# Designing a nanobody against a Mesorhizobium DUF982 protein

The target is a DUF982 domain-containing protein from an unclassified Mesorhizobium, possibly just one domain of it. Its site is mostly helical, with hydrophobic side chains among asparagines, acids and several arginines.

Target sequence: MTALRRFERPVVVRVGRHSTERIVFDVNEAANILLRDLHRQTERRRVAMDACLQVLRGEAHPPAARRAFVAAALEPKILRSD

Starting nanobody: QVQLVESGGGLVQAGGSLRLSCAASGRTSIIIAMGWFRQAPGKERESVAAILLIGGIPHYADSVKGRFTISRDNSKNTVYLQMNSLKPEDTAVYYCAASRDFNYDDPSAYKYWGQGTQVTVSS

Backbone model:
């Protein structure tokens, strides 16, 4: 089950007031970040959350959610590496 | 800051059914998942079923798949466990739990717990 949600390559972001690095290994952690650390209600954020939920439903695979998460992280410039 | 109250436990014959309810109150806006755990005497607490309230996405332990169904009401403050085809090995105290974490199938993600309700399945 955990492997079905894992990203092929982790995504590194910086979040919070102190720009703490977070290494994002799977869809679940990406969803946590989208909920907690991306405060603006943007279209990219919505698309990324929907993509994560589709993977959790068994309706999609992690690469599409990873791409959407990366796109959402670029908007507030929190992406460190992908 | 979150209170969970279970109900619906009791004594039932093998092959029978019970429906457990768990009502959440307090600061419920922080909850994104709810689940059911159980503990039999002398055994470790184990996950039974969980539901991600965002999207209504369930998860089940292998031992209960096809027999138990987790669901929620439209308010997202109450979850249910429909337990069918009950077996004596389902006998346990059943606990409701809640999580703020999308890792809803990981027991360590659950920080809020009810007091438990006894389910006893006689042969």
């Amino acid at each position: 089950m955990t492997a079905l949600r894992r990203f092929e390559r982790p995504v590194v972001v910086r979040v919070g007031r102190h720009s703490t690095e977070r290494i994002v290994f799977d869809v679940n952690e990406a969803a946590n970040i989208l909920l907690r650390d991306l405060h603006r209600q943007t279209e990219r954020r919505r698309v990324a959350m929907d993509a994560c939920l589709q993977v959790l439903r068994g309706e999609a695979h992690p690469p599409a959610a990873r791409r959407a998460f990366v796109a959402a992280a670029l908007e507030p410039k929190i992406l460190r590496s992908d | 800051q979150v209170q969970l109250v279970e109900s619906g436990g009791g004594l039932v014959q093998a092959g029978g059914s019970l429906r457990l309810s768990c009502a959440a109150s307090g600061r419920t806006s922080i909850i994104i998942a709810m689940g059911w755990f159980r503990q039999a005497p002398g055994k470790e607490r184990e996950s039974v079923a969980a539901i991600l309230l965002i999207g209504g996405i369930p998860h089940y332990a292998d031992s209960v798949k096809g027999r138990f169904t987790i669901s929620r009401d439209n308010s997202k403050n109450t979850v249910y466990l429909q337990m069918n085809s009950l077996k004596p090995e389902d006998t346990a105290v059943y606990y409701c739990a809640a999580s703020r974490d999308f890792n809803y199938d990981d027991p360590s993600a659950y920080k809020y717990w009810g007091q438990g309700t006894q389910v006893t399945v006689s042969s």

Numbering is sequential along each chain, with no antibody scheme. Initially, the binder's CDR3 sets F102 against target N28, A31, N32, L35 and M49, while CDR2 meets target L53, L56 and R57, and CDR1 touches target L35. All structures, and all verdicts on what a change does to binding, come from computation rather than measurement.

## Trial 1

Consider I32V+D105E. Relative to the starting design, the predicted affinity is raised, and both changes are kept. In CDR1, the smaller V32 only grazes target L35, which isoleucine rested against. In CDR3, E105 preserves the salt bridge to target R5. The longer acid may reach that arginine more comfortably, but the two contributions cannot be separated.

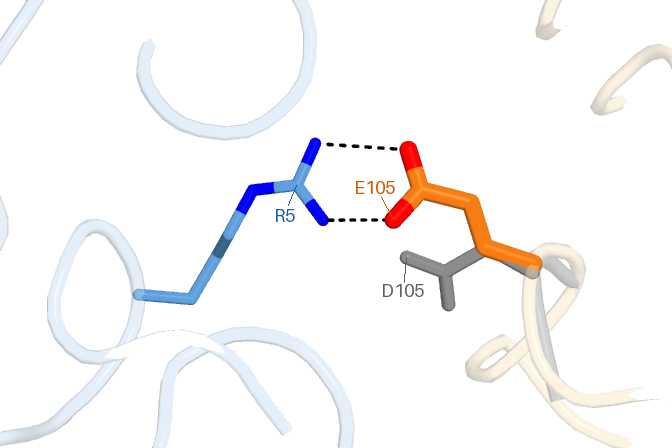
D105E beside target R5, with the old side chain gray, the new one orange and target residues blue. Here and below, any dashes link polar atoms that lie close in one sampled model; only those that persist from model to model count as bonds in the text.

## Trial 2

Relative to the best design so far, D101N+Y104P makes the modelled interaction far weaker. Binder D101 had hydrogen-bonded to target N32, while Y104 had no consistent partner; now the nanobody cannot be placed reliably. Neutralizing D101 should ease repulsion from target E29, so either the charge is useful anyway or proline distorts CDR3, perhaps both.

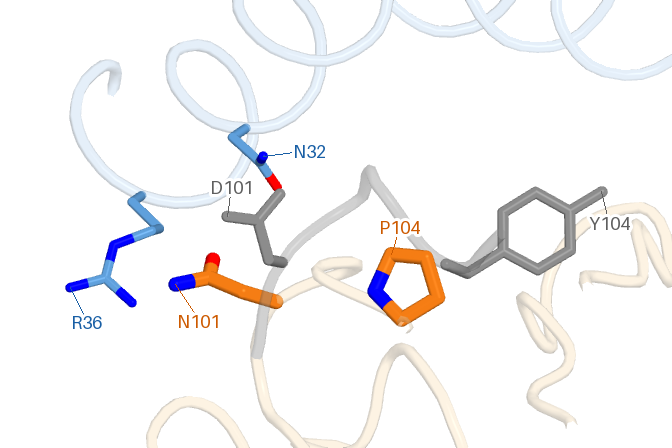
D101N+Y104P with target N32 and R36.

## Trial 3

Once F102E+N103D is in the sequence, affinity is expected to be far lower. Binder F102 had covered a patch including target A31, L35 and M49, and N103 lay against target N28. No dependable binding mode remains. Burying a carboxylate in that patch is plausibly costly, though D103 may share the blame.

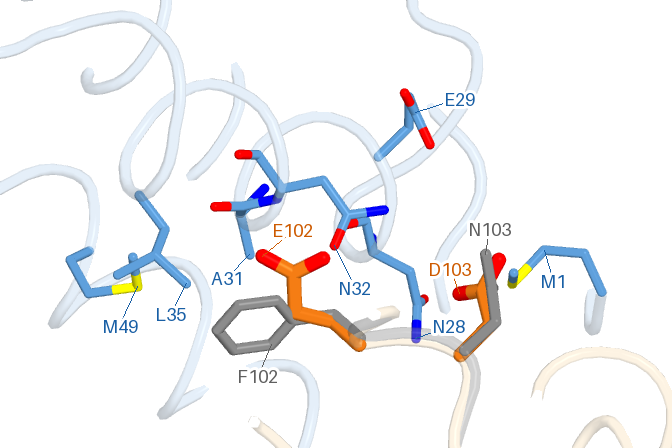
F102E+N103D laid onto the earlier design's pose, with target residues including N28, A31, N32, L35 and M49.

## Trial 4

Consider I54L+F102G. Against the best design so far, computed affinity falls sharply. Previously binder I54 touched target L53 and F102 spanned the neighboring patch; the variant's placement is uncertain. Leucine is a conservative replacement, so I suspect the glycine, which removes the ring and loosens CDR3, although neither is tested alone.

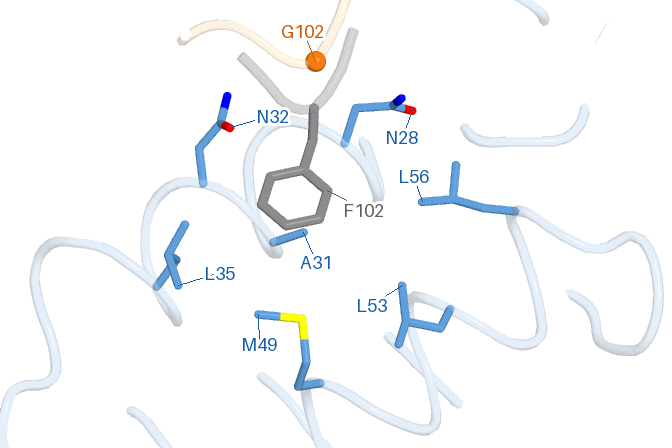
F102G overlaid on the earlier design's pose, amid target residues including A31, L35, M49 and L53.

## Trial 5

Compared with the best design so far, I54W+I57E weakens the predicted interaction. In CDR2, W54 keeps target L53, reaches L35 and M49, and makes a backbone hydrogen bond to R57. But E57 merely brushes target L56, where isoleucine lay against L56 and R57. Elsewhere, binder L52 settles against target L56 and binder N103 leaves target N28. Losing hydrophobic contact at position 57 may outweigh whatever tryptophan adds.

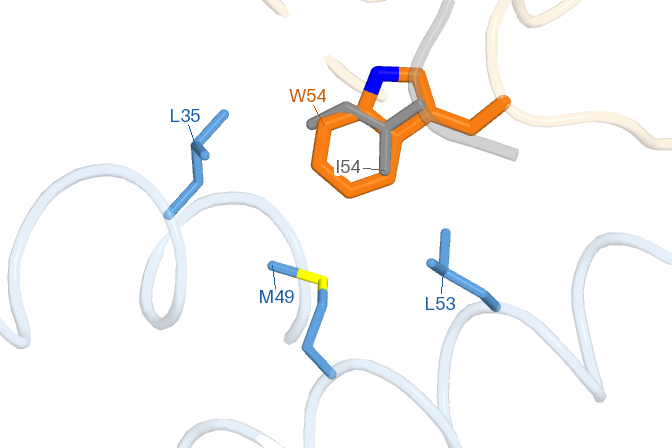
I54W with target L35, M49 and L53.

## Trial 6

With L52N in the sequence, predicted affinity is far lower. L52, in CDR2, only skims target L53 and L56, yet asparagine leaves the complex without a reliable arrangement. Such light contacts do not explain the loss; perhaps leucine supports the binder's own loops.

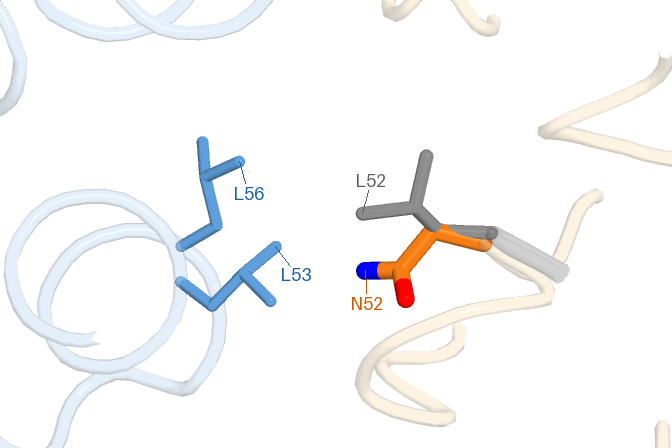
L52N near target L53 and L56.

## Trial 7

Consider I31L+R100D. Modelled affinity rises above that of the best design so far, and both changes carry forward. Position 31 in CDR1 has no stable target contact either way. In CDR3, D100 retains the backbone hydrogen bond to target R36 while removing a positive charge beside it, and binder D101 gains a salt bridge to R36. Better charge matching is the likely reason, though L31 could contribute indirectly.

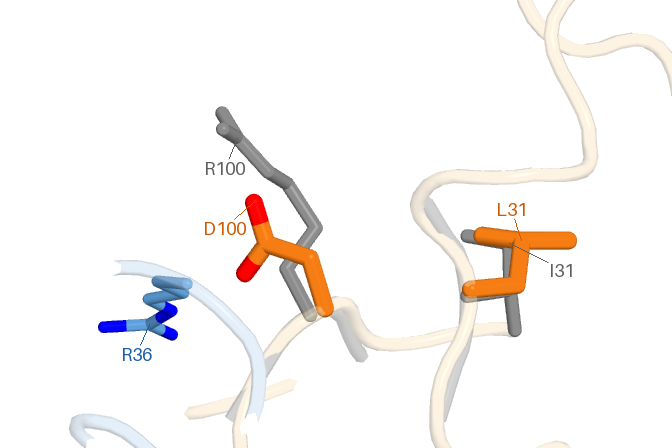
I31L+R100D with target R36.

## Trial 8

Relative to the best design so far, L52Q+N103Y makes the computed interaction weaker. Binder N103 touched target N28; tyrosine lies along D26, N28 and E29 and hydrogen-bonds to D26. Binder F102 also gains target L56. Meanwhile Q52 grazes only target L53, where leucine also grazed L56. With contacts growing in CDR3, suspicion falls on the polar residue in CDR2.

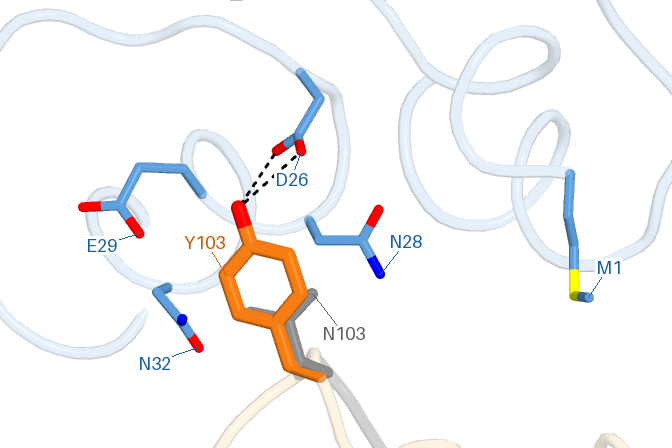
N103Y among target M1, D26, N28, E29 and N32.

## Trial 9

Once G55H+D100P is introduced, expected affinity is lower. In CDR2, H55 trades glycine's backbone hydrogen bond to target R57 for contact with target L53, which binder I54 loses. P100 keeps the backbone bond to target R36 but offers it no negative charge. Either crowding in CDR2 or the proline could be responsible.

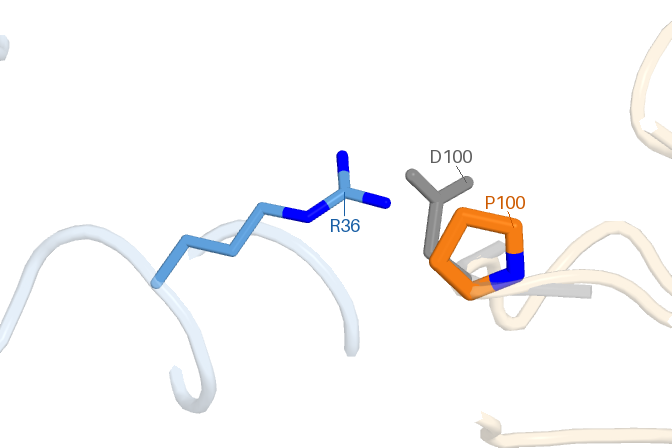
D100P beside target R36.

## Trial 10

Consider L52Q alone. Predicted affinity drops far below that of the best design so far. Glutamine skims target L53 and L56 much as leucine did, but binder G55 loses its bond to target R57, and binder F102 shifts from target M49 toward L53 and L56. Position 52 thus seems to influence how both loops sit. The milder loss in trial 8 suggests some compensation there.

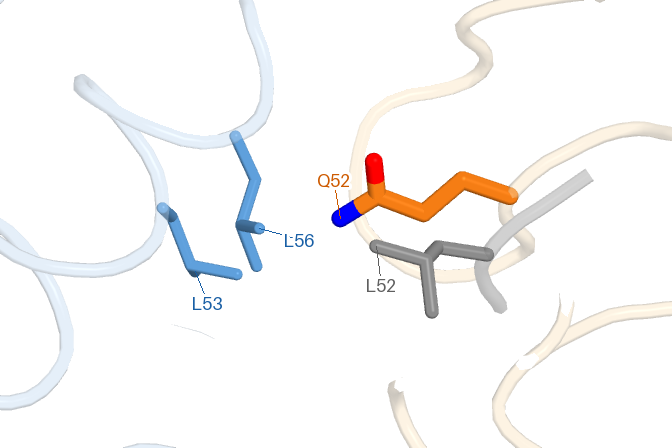
L52Q near target L53 and L56.

## Trial 11

Against the best design so far, L52D+D100T makes the modelled interaction much weaker. Binder L52 had bordered target L53 and L56, and D100 had bonded to target R36 through a backbone contact; the variant finds no trustworthy orientation. This fits the earlier polar replacements at 52, though losing the acid at 100 may also matter.

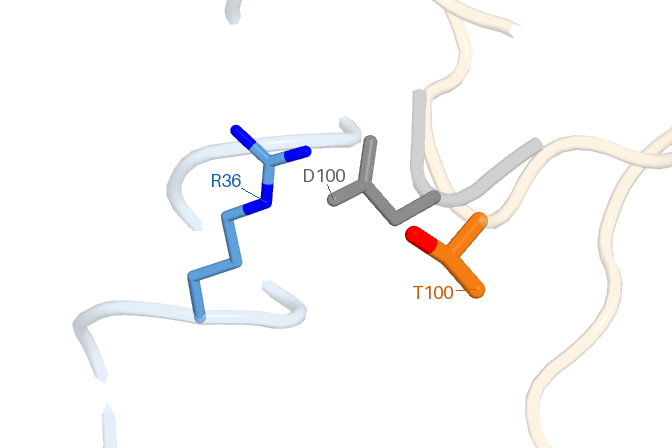
D100T beside target R36.

## Trial 12

With N103Y alone in the sequence, computed affinity is higher, and the change is kept. Where asparagine rested only on target N28, the ring extends across M1, D26, N28 and E29, with a hydrogen bond to D26. Tyrosine's broad face and polar tip appear to suit this largely polar edge, implying that L52Q masked the benefit in trial 8.

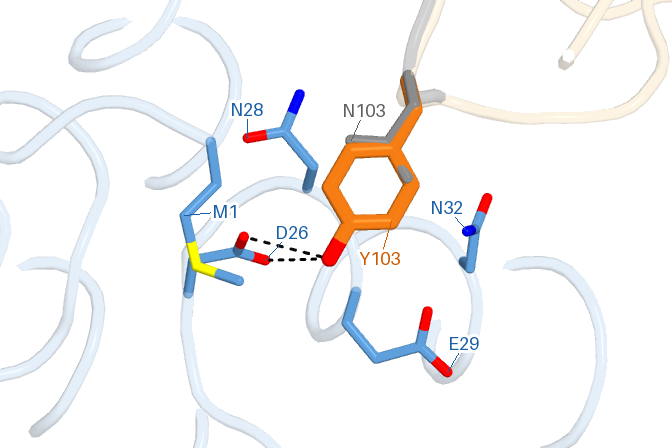
N103Y with target M1, D26, N28, E29 and N32.

## Trial 13

Consider L52I+I57F. Relative to the best design so far, predicted affinity is lowered. I52 still grazes target L53 and L56, while F57 keeps target L56 and R57 but loses L53. Binder G55 gives up its bond to target R57, although F102 gains target L56. Both replacements are hydrophobic, so shape probably matters in CDR2 too.

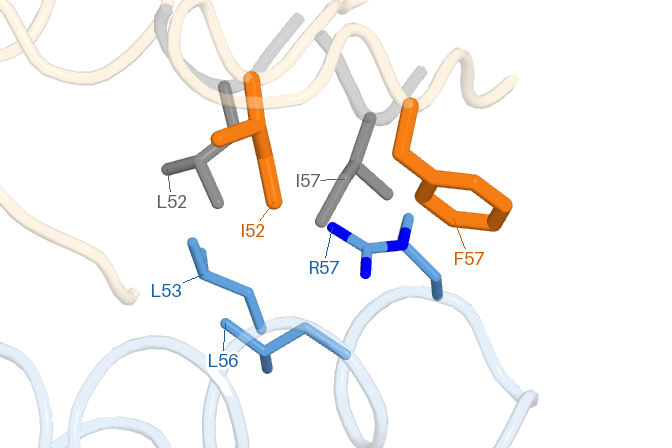
L52I+I57F with target L53, L56 and R57.

## Trial 14

Compared with the best design so far, D100Y+F102H greatly weakens the expected interaction. By now binder D100 has a salt bridge as well as a backbone bond to target R36, and F102 still covers the hydrophobic patch. The variant cannot be positioned with confidence. Tyrosine lacks the charge, and histidine is smaller and more polar than phenylalanine; either could account for the loss.

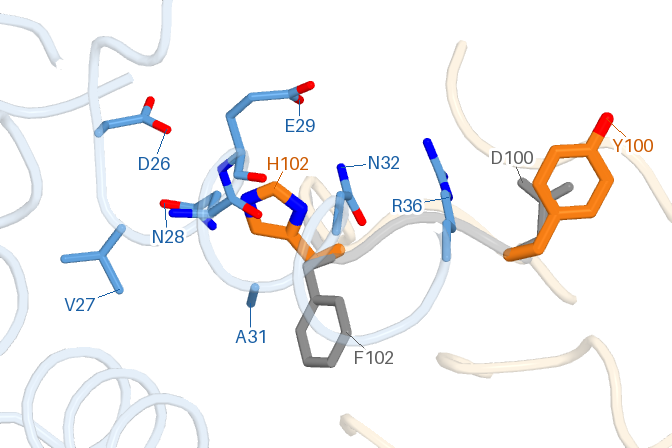
D100Y+F102H superimposed on the earlier design's pose, with target residues including N28, A31, N32 and R36.

## Trial 15

Once F102M+E105L is in place, modelled affinity is far lower. M102 keeps the backbone bond to target N28 and touches A31, N32 and L53, but loses L35, M49 and the bond to N32. L105 exchanges the salt bridge to target R5 for glancing contact with L56 and R57. Binder I57 leaves target L53, and target R36 loses its bridge to D101 while gaining a backbone bond from binder I30. Together the changes appear to reseat the nanobody.

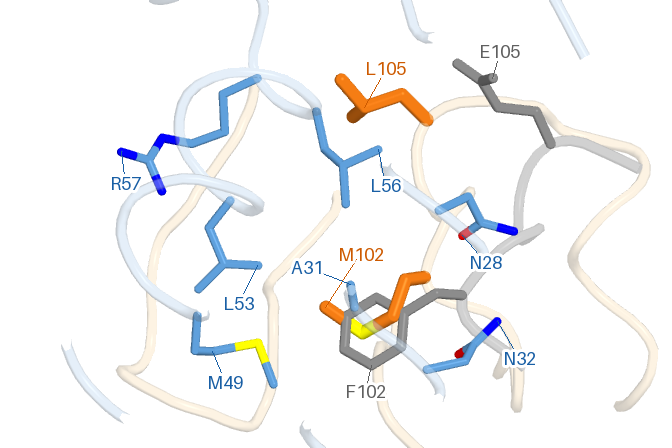
F102M+E105L with target residues including N28, A31, N32, L53, L56 and R57.

## Trial 16

Consider D101E. Against the best design so far, computed affinity falls steeply. Aspartate engaged target N32 and R36, whereas glutamate holds neither. Binder F102 also loses its backbone bond to target N32, and Y103 leaves target E29, although binder I30 gains a backbone bond to target R36. The charge is unchanged, so the extra methylene probably spoils a close fit.

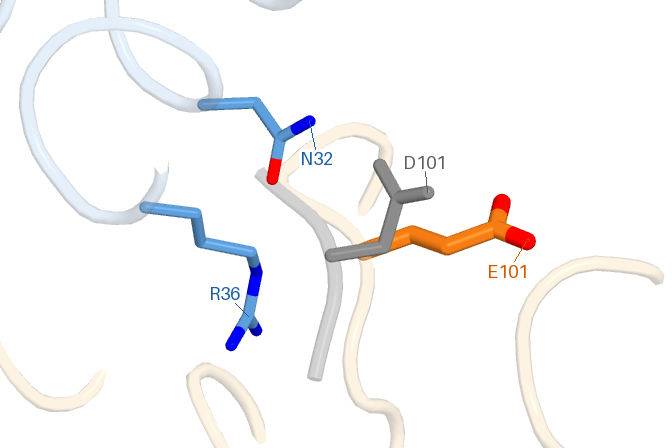
D101E with target N32 and R36.

## What this target wants

The best design overall comes from trial 12 and carries I31L+I32V+R100D+N103Y+D105E. It is predicted to bind far better than the start, with a confidently modelled interface.

Final sequence: QVQLVESGGGLVQAGGSLRLSCAASGRTSILVAMGWFRQAPGKERESVAAILLIGGIPHYADSVKGRFTISRDNSKNTVYLQMNSLKPEDTAVYYCAASDDFYYEDPSAYKYWGQGTQVTVSS

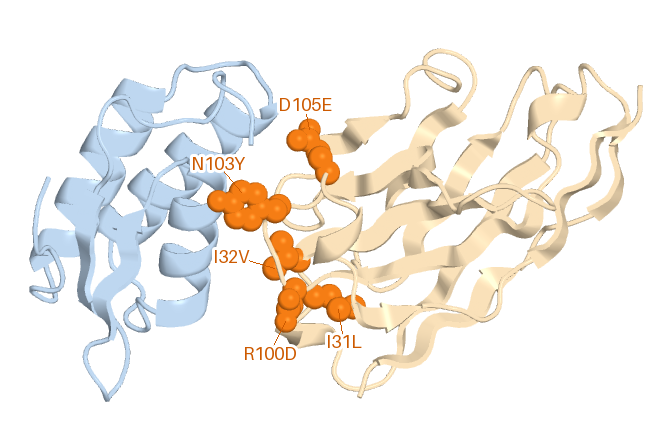
The whole final complex, target pale blue and binder pale orange, with side chains that differ from the start as orange spheres.

The predictions favor a CDR3 built around F102, which covers target A31, L35 and M49 and makes backbone bonds to N28 and N32. Beside it, they favor tyrosine at 103, reaching target D26, and acids facing the arginines: binder D100 and D101 at target R36, and binder E105 at target R5. At 101, the short acid is strongly preferred to the long one.

In CDR2, they favor I57 against target L53, L56 and R57, glycine at 55 for its backbone bond to target R57, and leucine at 52 despite its slight contact. They argue against polar residues at 52 and, less directly, a positive charge at 100. Replacing F102 also looks risky: every variant that does so is predicted to bind far worse, though each carries a second change.